# Side-chain replacements in a nanobody designed against a viral terminase

The target, a terminase from a viral metagenome (possibly a single domain of it), has the sequence: MEDLILAKAGLGTIANSCQEEGMDTPEWVVDKLTLVSAEITNRNRADLQKRLRMLRAQEMADATPSERRRKRAQEIAELEKKLG

The starting binder, a 126-residue nanobody, has the sequence: QVQLVESGGGLVQAGDSLRLSCAASGRLGDGVLIGWFRQALGKEREFVAVILWSEGVTYYTDSVKGRFTISRDNAKNTVYLQMNSLKPEDTAVYYCARNGPVLSLSVRNEEFYAYWGQGTQVTVSS

Structure prediction before any mutation:
Amino acid sequence: MEDLILAKAGLGTIANSCQEEGMDTPEWVVDKLTLVSAEITNRNRADLQKRLRMLRAQEMADATPSERRRKRAQEIAELEKKLG
Amino acid sequence: QVQLVESGGGLVQAGDSLRLSCAASGRLGDGVLIGWFRQALGKEREFVAVILWSEGVTYYTDSVKGRFTISRDNAKNTVYLQMNSLKPEDTAVYYCARNGPVLSLSVRNEEFYAYWGQGTQVTVSS
Repeated sequence: MEDLILAKAGLGTIANSCQEEGMDTPEWVVDKLTLVSAEITNRNRADLQKRLRMLRAQEMADATPSERRRKRAQEIAELEKKLG
Repeated sequence: QVQLVESGGGLVQAGDSLRLSCAASGRLGDGVLIGWFRQALGKEREFVAVILWSEGVTYYTDSVKGRFTISRDNAKNTVYLQMNSLKPEDTAVYYCARNGPVLSLSVRNEEFYAYWGQGTQVTVSS
């Protein structure tokens, strides 16, 4: 993820400089931004799905007080909303 | 003009929580990074966390993973640092920063960030 964040920041810096000079952003920059953004989304979705699987497994195994179950259910609901 | 204003610092006990805010002026679009750095007395300023404004994805230094959470509020143009399970080692001046036009090899490098807030003091007593 760190490298993808860096790549997007760098490509975005180039696009912003073109805009400030009244120039169109080069097509290769636009294409690279699209690819990097898609990979960020895919990696973030995969991480959220992994977290959701972990929480659901913990809930099935959990014999702990209802407060911990409530907190976990809230996080599961929030992740399901993000994954949509 | 890019301006960053930190708030929310203070004196707390070890184990406590604290939330820092960074209010940003100007347009925050694609490729904008907002990061947190900290500087303890007599030490070099160090990277804490960063958020990519457009996607909301984050990256943390190892010593704060699981304890600190960086987030954003799009409507308020504001970035937050939620600090849980605070330790005396977290005592520092915390700075909010935004990347500028200079490219860098790492999001952790100070040279990547052209715009800095004034800093807010966080003190964690044992």

The site is almost entirely helical. It comprises target M1, a stretch from E2 to N16, and a second group formed by L33, S37, I40, T41 and N44. At the start, the binder's CDR1 lies against target K8 and A9, its CDR2 against M1, E2, I5, K8, I40 and N44, and its CDR3 along E2 to T13. Numbering is sequential along each chain and follows no antibody scheme.

All structures and effects on binding are computational predictions, and none is measured. Each step makes replacements in the parent sequence, meaning the best binder up to that point.

## D30E, S54D and E55Q

Binder D30 in CDR1 packs against target K8. In CDR2, S54 grazes the same lysine, while E55 forms a salt bridge with it and rests on target I40. Together, the replacements make predicted binding stronger, and this variant becomes the parent sequence.

D54 takes over the salt bridge. Q55 hydrogen-bonds to target K8, T41 and the S37 backbone, and packs on S37 and I40. E30 makes only glancing contacts, and binder L33 and L52 gain packing on target I5. The likely benefit is a division of labor: aspartate pairs with the lysine, while glutamine, which both donates and accepts hydrogen bonds, ties in a second part of the site.

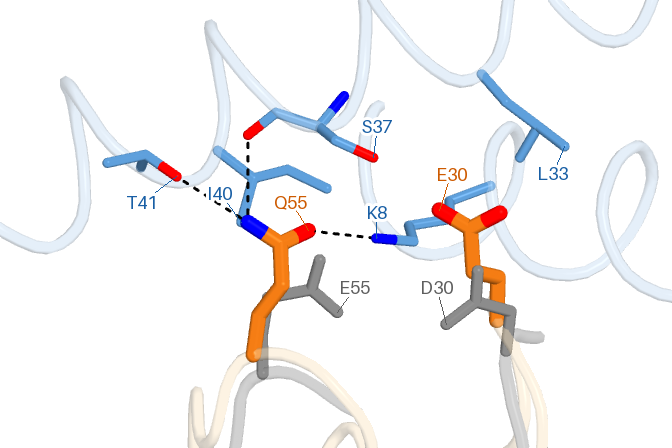
E55Q and D30E near target K8, L33, S37, I40 and T41, with old side chains gray, new ones orange and target residues blue. The close-ups each come from a single predicted structure, whose polar contacts are dashed; the description keeps to bonds found in a majority of the models.

## E30P and V107A

Binder E30 brushes target K8, G12, N16, L33 and S37. V107 in CDR3 packs on target E2, I5 and L6, and its backbone hydrogen-bonds to E2. Once both replacements are in place, the binder is predicted to bind more tightly, and they pass into the parent sequence.

P30 packs on target L33, whereas A107 only grazes L6. Binder Y59 gains packing on target I5 as L52 loses it. Proline may help by stiffening CDR1 against a nonpolar patch. The contacts suggest no benefit from the smaller A107, and the two effects cannot be separated.

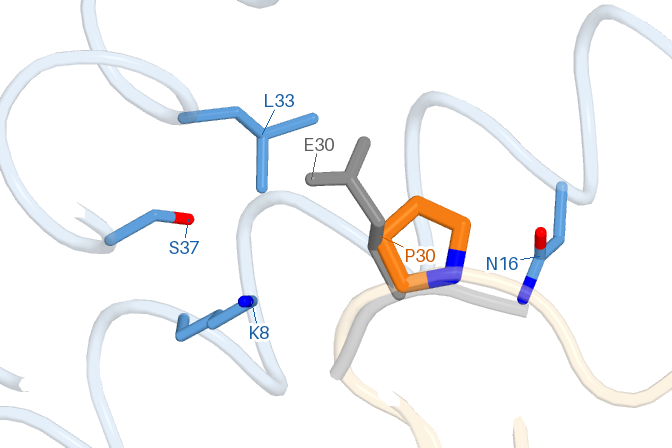
E30P near target K8, N16, L33 and S37.

## G31H and L105K

Binder G31 in CDR1 lies lightly against target K8, A9 and G12, and L105 in CDR3 grazes L6. The variant is a weaker predicted binder than the parent sequence and is set aside.

H31 packs on target K8, G12 and L33, and K105 still grazes L6. However, binder P30 loses target L33, and Y59 displaces V57 as the contact for target M1. The histidine may gain its contacts at its neighbor's expense, and a charged lysine is a poor match for leucine.

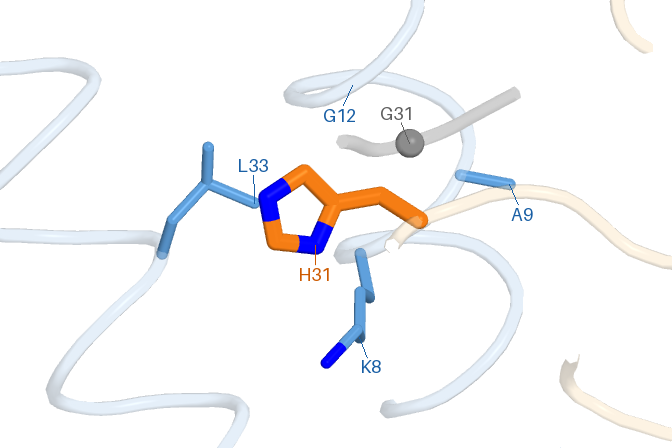
G31H near target K8, A9, G12 and L33.

## P30Y, Y59F and N99R

Binder P30 rests on target L33, Y59 in CDR2 packs on E2 and I5, and N99 in CDR3 skims A9 and T13. Carrying these replacements, the binder is expected to attach much less firmly, so the parent sequence stands.

Y30 packs on target K8 instead of L33, F59 adds M1, and R99 skims L6 and A9. Binder A107 gains contact with target E2, but F112 loses L6. Giving up both leucine contacts may outweigh the additions.

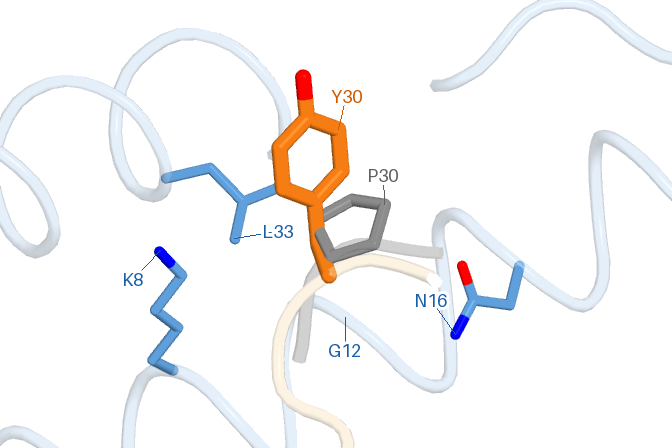
P30Y near target K8, G12, N16 and L33.

## L52H and R98Y

Binder L52 in CDR2 packs on target K8 and I40, while R98 in CDR3 has slight contact with N16. The predicted outcome is a large loss of binding, and neither replacement is kept.

The variant has no reliable pose, so its contacts are unknown. A polar ring may fit poorly where leucine meets isoleucine and the aliphatic stem of lysine, although R98Y could also be responsible.

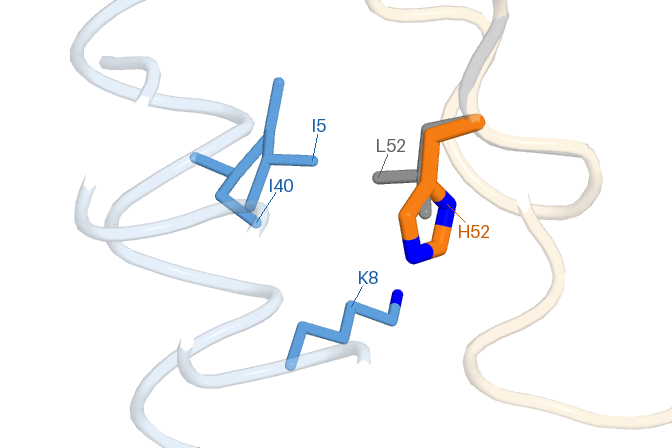
L52H, overlaid on the parent's pose, with target I5, K8 and I40.

## Y59I and P101A

Binder Y59 covers target E2 and I5, and P101 in CDR3 grazes T13. For this variant, the modelled association is disfavored relative to the parent sequence, which is retained.

I59 and A101 touch the same target residues as their predecessors, so the contacts do not explain the loss. A smaller packing surface at 59 or a more flexible CDR3 might contribute.

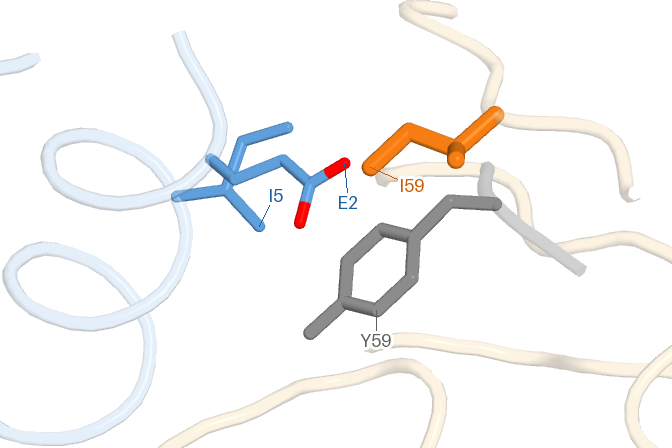
Y59I beside target E2 and I5.

## P30D and Q55E

Binder P30 contacts target L33, and Q55 bonds to K8, T41 and the S37 backbone. Restoring the starting residues at both positions makes predicted binding much weaker, and the variant is dropped.

D30 only brushes target K8, G12 and N16. E55 forms a salt bridge with K8 and keeps I40 and T41, but loses S37. A carboxylate cannot donate a hydrogen bond to a backbone carbonyl, and the added salt bridge apparently fails to offset the lost S37 and L33 contacts.

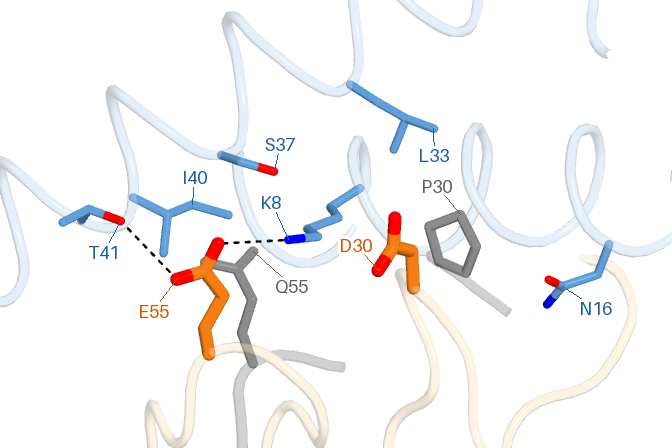
Q55E and P30D near target K8, N16, L33, S37, I40 and T41.

## P30L, S106G and F112D

Binder P30 packs on target L33. In CDR3, S106 grazes target L6 and F112 packs against it. With these replacements, the binder is predicted to bind more loosely, and the parent sequence is unchanged.

L30 skims target G12 and N16, while G106 and D112 scarcely reach L6. Binder L33 and L103 pick up target A9 and L6, respectively, and V57 loses M1. Hydrophobicity alone seems insufficient at 30, and aspartate is probably a poor substitute for an aromatic ring against leucine.

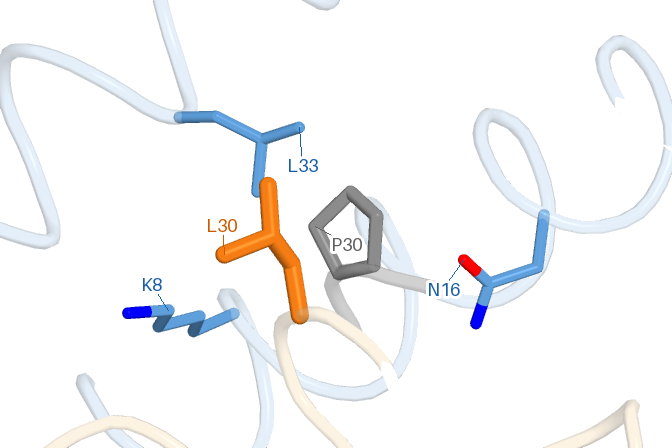
P30L near target K8, N16 and L33.

## L33T, S106G and R108Y

Binder L33 in CDR1 packs on target I5, S106 lies near L6, and R108 in CDR3 forms a salt bridge with E2. This variant is a far weaker predicted binder than the parent sequence and is discarded.

It cannot be placed on the target with confidence. Tyrosine lacks the charge to pair with target E2, and threonine is shorter and more polar than leucine, so either could contribute.

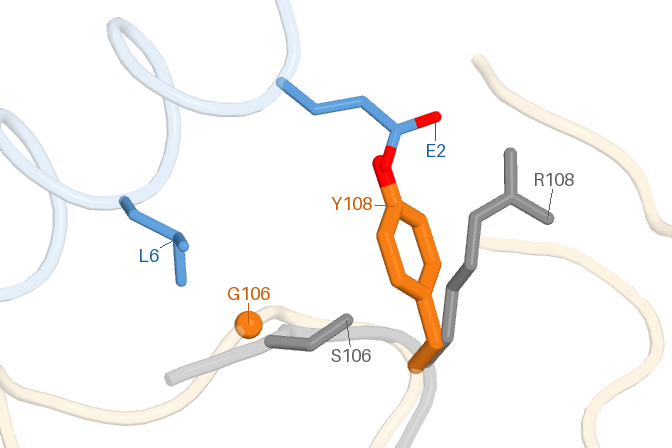
R108Y and S106G, overlaid on the parent's pose, with target E2 and L6.

## L33V, D54E and F112G

Binder L33, D54 and F112 engage target I5, K8 and L6, respectively. Carrying all three replacements, the binder is expected to attach much less firmly, and none is carried forward.

No dependable pose emerges. Valine and glycine remove nonpolar surface, which plausibly matters, while glutamate keeps the charge but may position it differently.

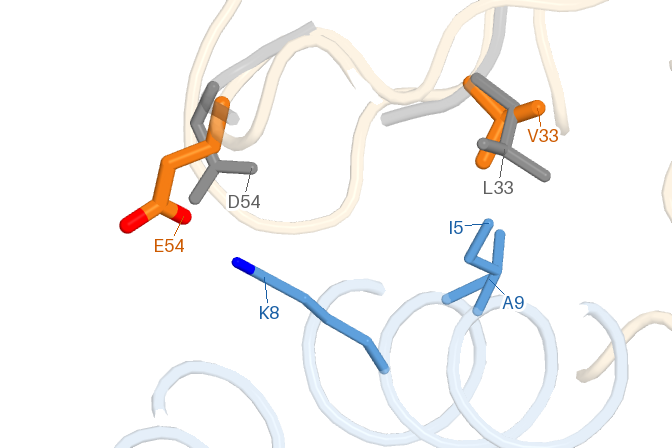
L33V and D54E, overlaid on the parent's pose, with target I5, K8 and A9.

## D54G and S106G

Binder D54 pairs with target K8, and S106 makes marginal contact with L6. The computed outcome is a large loss of binding, leaving the parent sequence in place.

The binding geometry is uncertain. Because an earlier variant with S106G keeps a defined pose, suspicion falls on the missing salt bridge, though two new glycines could also loosen the loops.

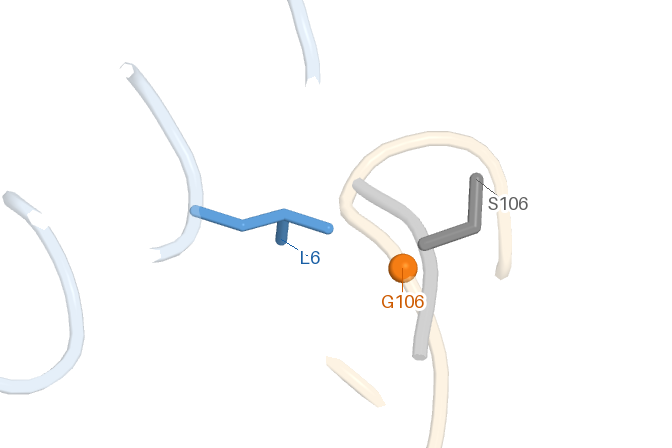
S106G, overlaid on the parent's pose, with target L6.

## G31Q, Q55N and S106G

Binder G31 skims target K8, A9 and G12, Q55 bridges K8, S37 and T41, and S106 grazes L6. The predicted association is strongly disfavored relative to the parent sequence, and the variant is not pursued.

Its contacts cannot be assigned reliably. Asparagine keeps the amide but may be too short to span the same partners, and glutamine at 31 may crowd the target helix.

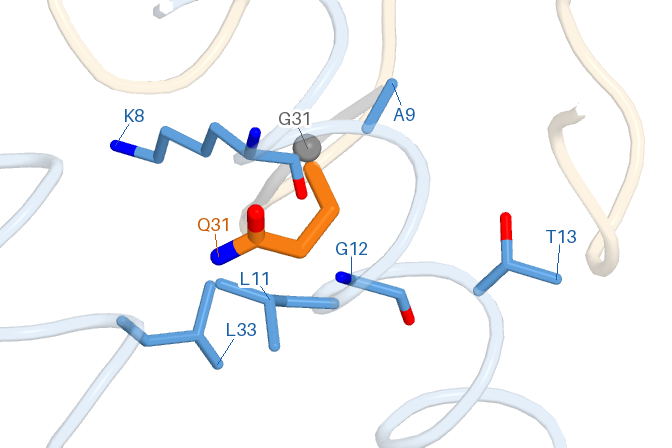
G31Q, overlaid on the parent's pose, with target K8, A9, L11, G12, T13 and L33.

## L33M, Q55Y and S106L

Binder L33 rests on target I5, Q55 bonds to K8, S37 and T41, and S106 lies beside L6. These replacements make predicted binding much weaker and are set aside.

No trustworthy pose is found. Tyrosine is unlikely to reproduce the compact hydrogen-bond network of glutamine, but the other two changes may share the cost.

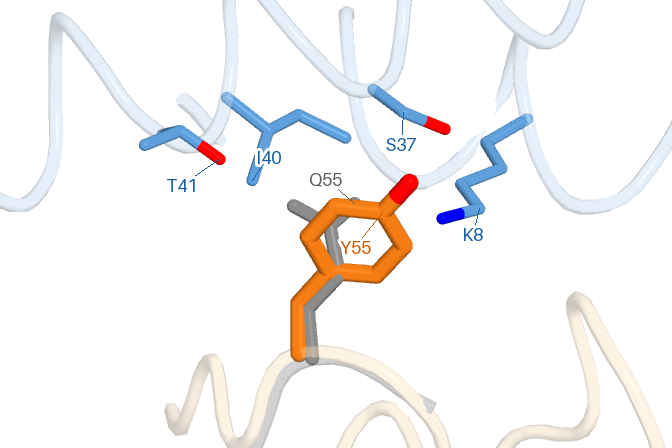
Q55Y, overlaid on the parent's pose, with target K8, S37, I40 and T41.

## L33F, D54S and Y59I

Binder L33 and Y59 both pack on target I5, Y59 also meets E2, and D54 pairs with K8. Once these replacements are made, the binder is predicted to bind far more loosely, so the parent sequence stays.

The pose is unresolved. Altering both partners of target I5 while removing the charge opposite K8 may disturb too much of the interface at once.

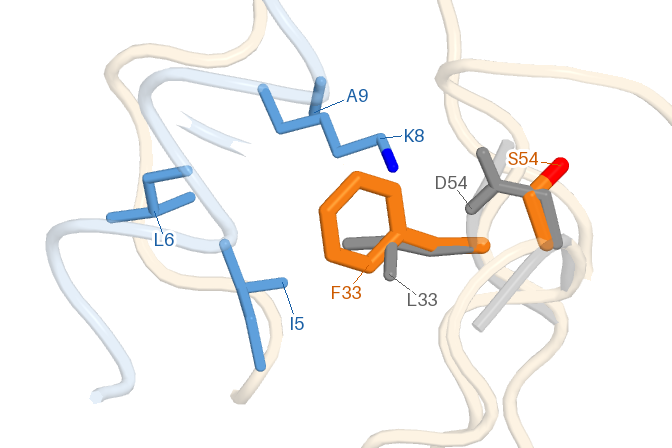
L33F and D54S, overlaid on the parent's pose, with target I5, L6, K8 and A9.

## G31E and G100Q

Binder G31 sits close to target K8, A9 and G12, and the backbone of G100 in CDR3 hydrogen-bonds to T13. The variant is a much weaker predicted binder than the parent sequence and is dropped.

It has no convincing placement. Both glycines may allow the loops to approach the target helix more closely than long side chains would permit.

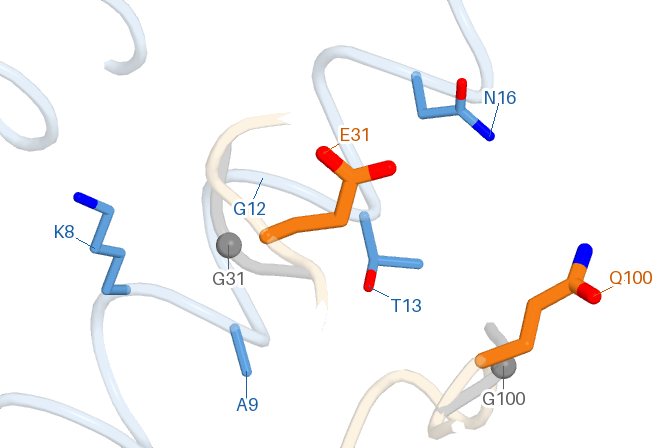
G31E and G100Q with target K8, A9, G12, T13 and N16.

## L52K and S106F

Binder L52 lies against target K8 and I40, and S106 grazes L6. Carrying this pair, the binder is expected to attach much less firmly, and the parent sequence is retained.

The prediction settles on no clear pose. Lysine at 52 would put a positive charge beside target K8, and phenylalanine may be too bulky for position 106.

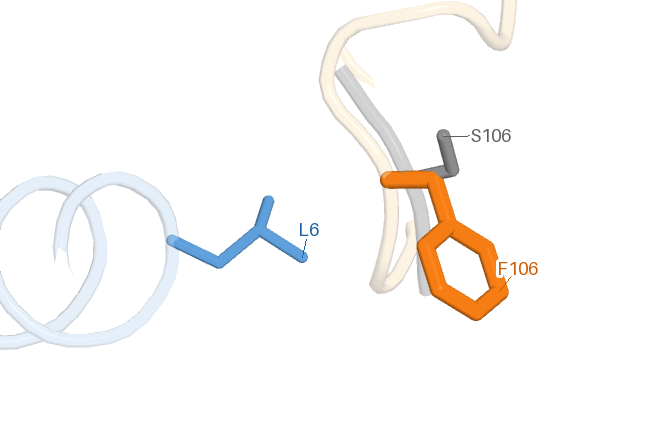
S106F, overlaid on the parent's pose, with target L6.

## P30D, V32S and R108K

Binder P30 packs on target L33, V32 in CDR1 brushes N16, and R108 pairs with E2. The predicted outcome is a large loss of binding, and the variant is discarded.

D30 skims target K8, G12 and N16, S32 has no stable contact, and K108 scarcely reaches E2. Binder S106 and the A107 backbone now hydrogen-bond to E2, and target M1 passes from V57 to Y59. These gains apparently do not replace the proline packing and the salt bridge, which may require arginine's reach as well as its charge.

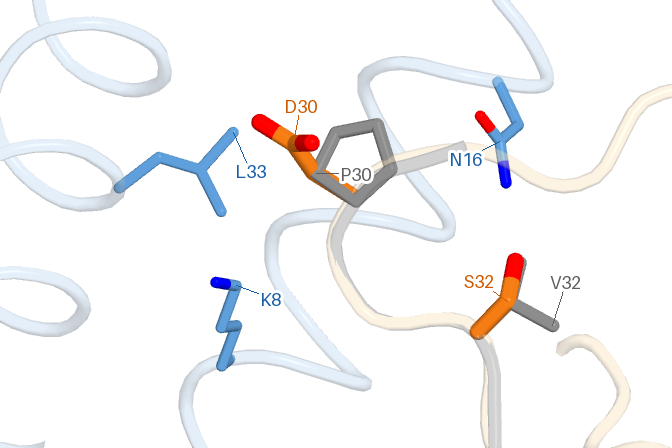
P30D and V32S with target K8, N16 and L33.

## V32P and L33M

Binder V32 lightly touches target N16, and the adjacent L33 packs on target I5. The modelled association is strongly disfavored relative to the parent sequence, so neither replacement is kept.

No reliable contacts can be read. Proline may distort CDR1 here, or methionine may fit less well than leucine, since no variant altered at binder position 33 yields a defined pose.

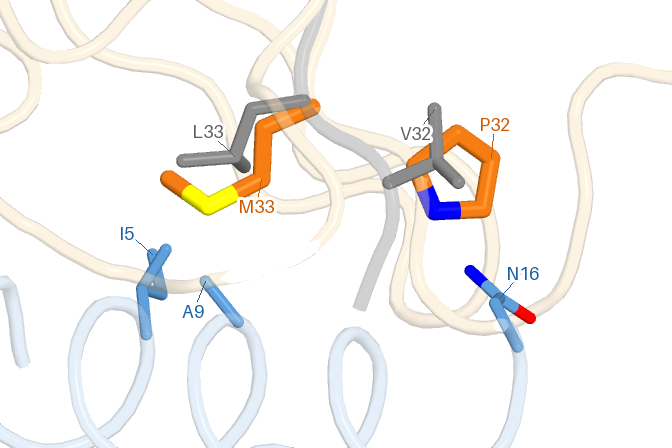
L33M and V32P, overlaid on the parent's pose, with target I5, A9 and N16.

## D54S and Q55E

Binder D54 pairs with target K8, while Q55 bonds to K8, T41 and the S37 backbone. Returning both to their starting residues makes predicted binding much weaker, and the parent sequence stands.

S54 hydrogen-bonds to target K8. E55 resumes the salt bridge, packs on K8 and I40 and bonds to S37, but lacks the T41 and S37 backbone bonds. Binder P30 also loses target L33, and L52 loses K8. This reversal supports the value of D54 and Q55 as a pair, without apportioning it between them.

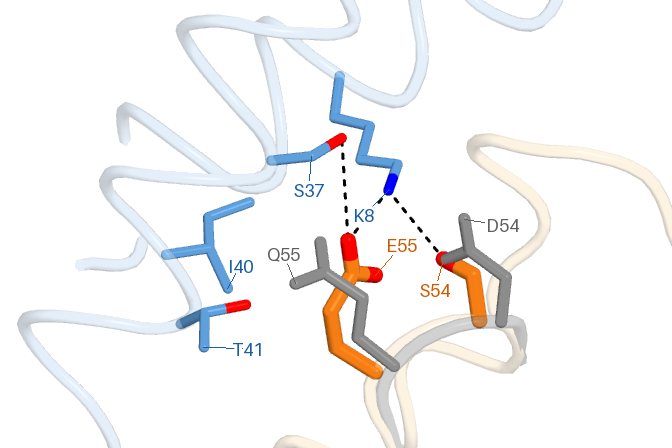
Q55E and D54S near target K8, S37, I40 and T41.

## The resulting design and the requirements of the site

The best design comes from the second step and differs from the start by D30P, S54D, E55Q and V107A. Its predicted binding is far stronger than that of the starting binder, although the modelled interface is only moderately confident.

Its sequence is: QVQLVESGGGLVQAGDSLRLSCAASGRLGPGVLIGWFRQALGKEREFVAVILWDQGVTYYTDSVKGRFTISRDNAKNTVYLQMNSLKPEDTAVYYCARNGPVLSLSARNEEFYAYWGQGTQVTVSS

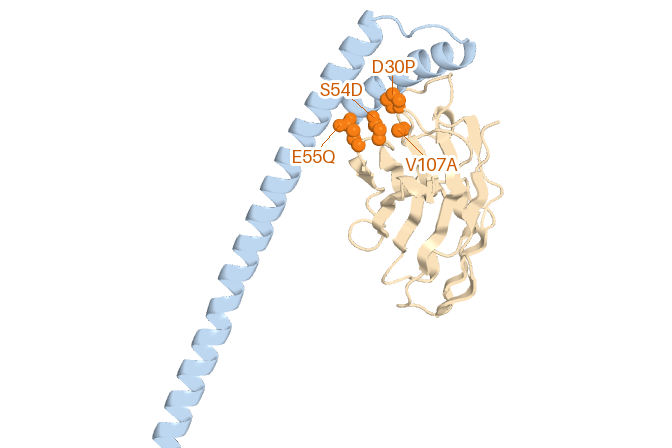
The final complex, with the target pale blue, the binder pale orange and side chains that differ from the start as orange spheres.

The predictions favor a binder that pairs with two target charges, using aspartate at 54 for K8 and arginine at 108 for E2. They favor glutamine at 55, whose neutral amide links target K8, S37 and T41. Nonpolar and aromatic side chains carry the packing: binder P30 on target L33, binder L33 and Y59 on I5, L52 on K8 and I40, V57 on M1 and N44, L103 on G10, and F112 on L6. Glycine appears to suit binder positions 31 and 100, which lie close to the target helix.

Because replacements always come in groups, these preferences are inferences. The predictions argue against removing either salt bridge, exchanging binder Q55 or L33 even for similar residues, placing polar groups at 52 or 112, and adding bulk at the two glycines.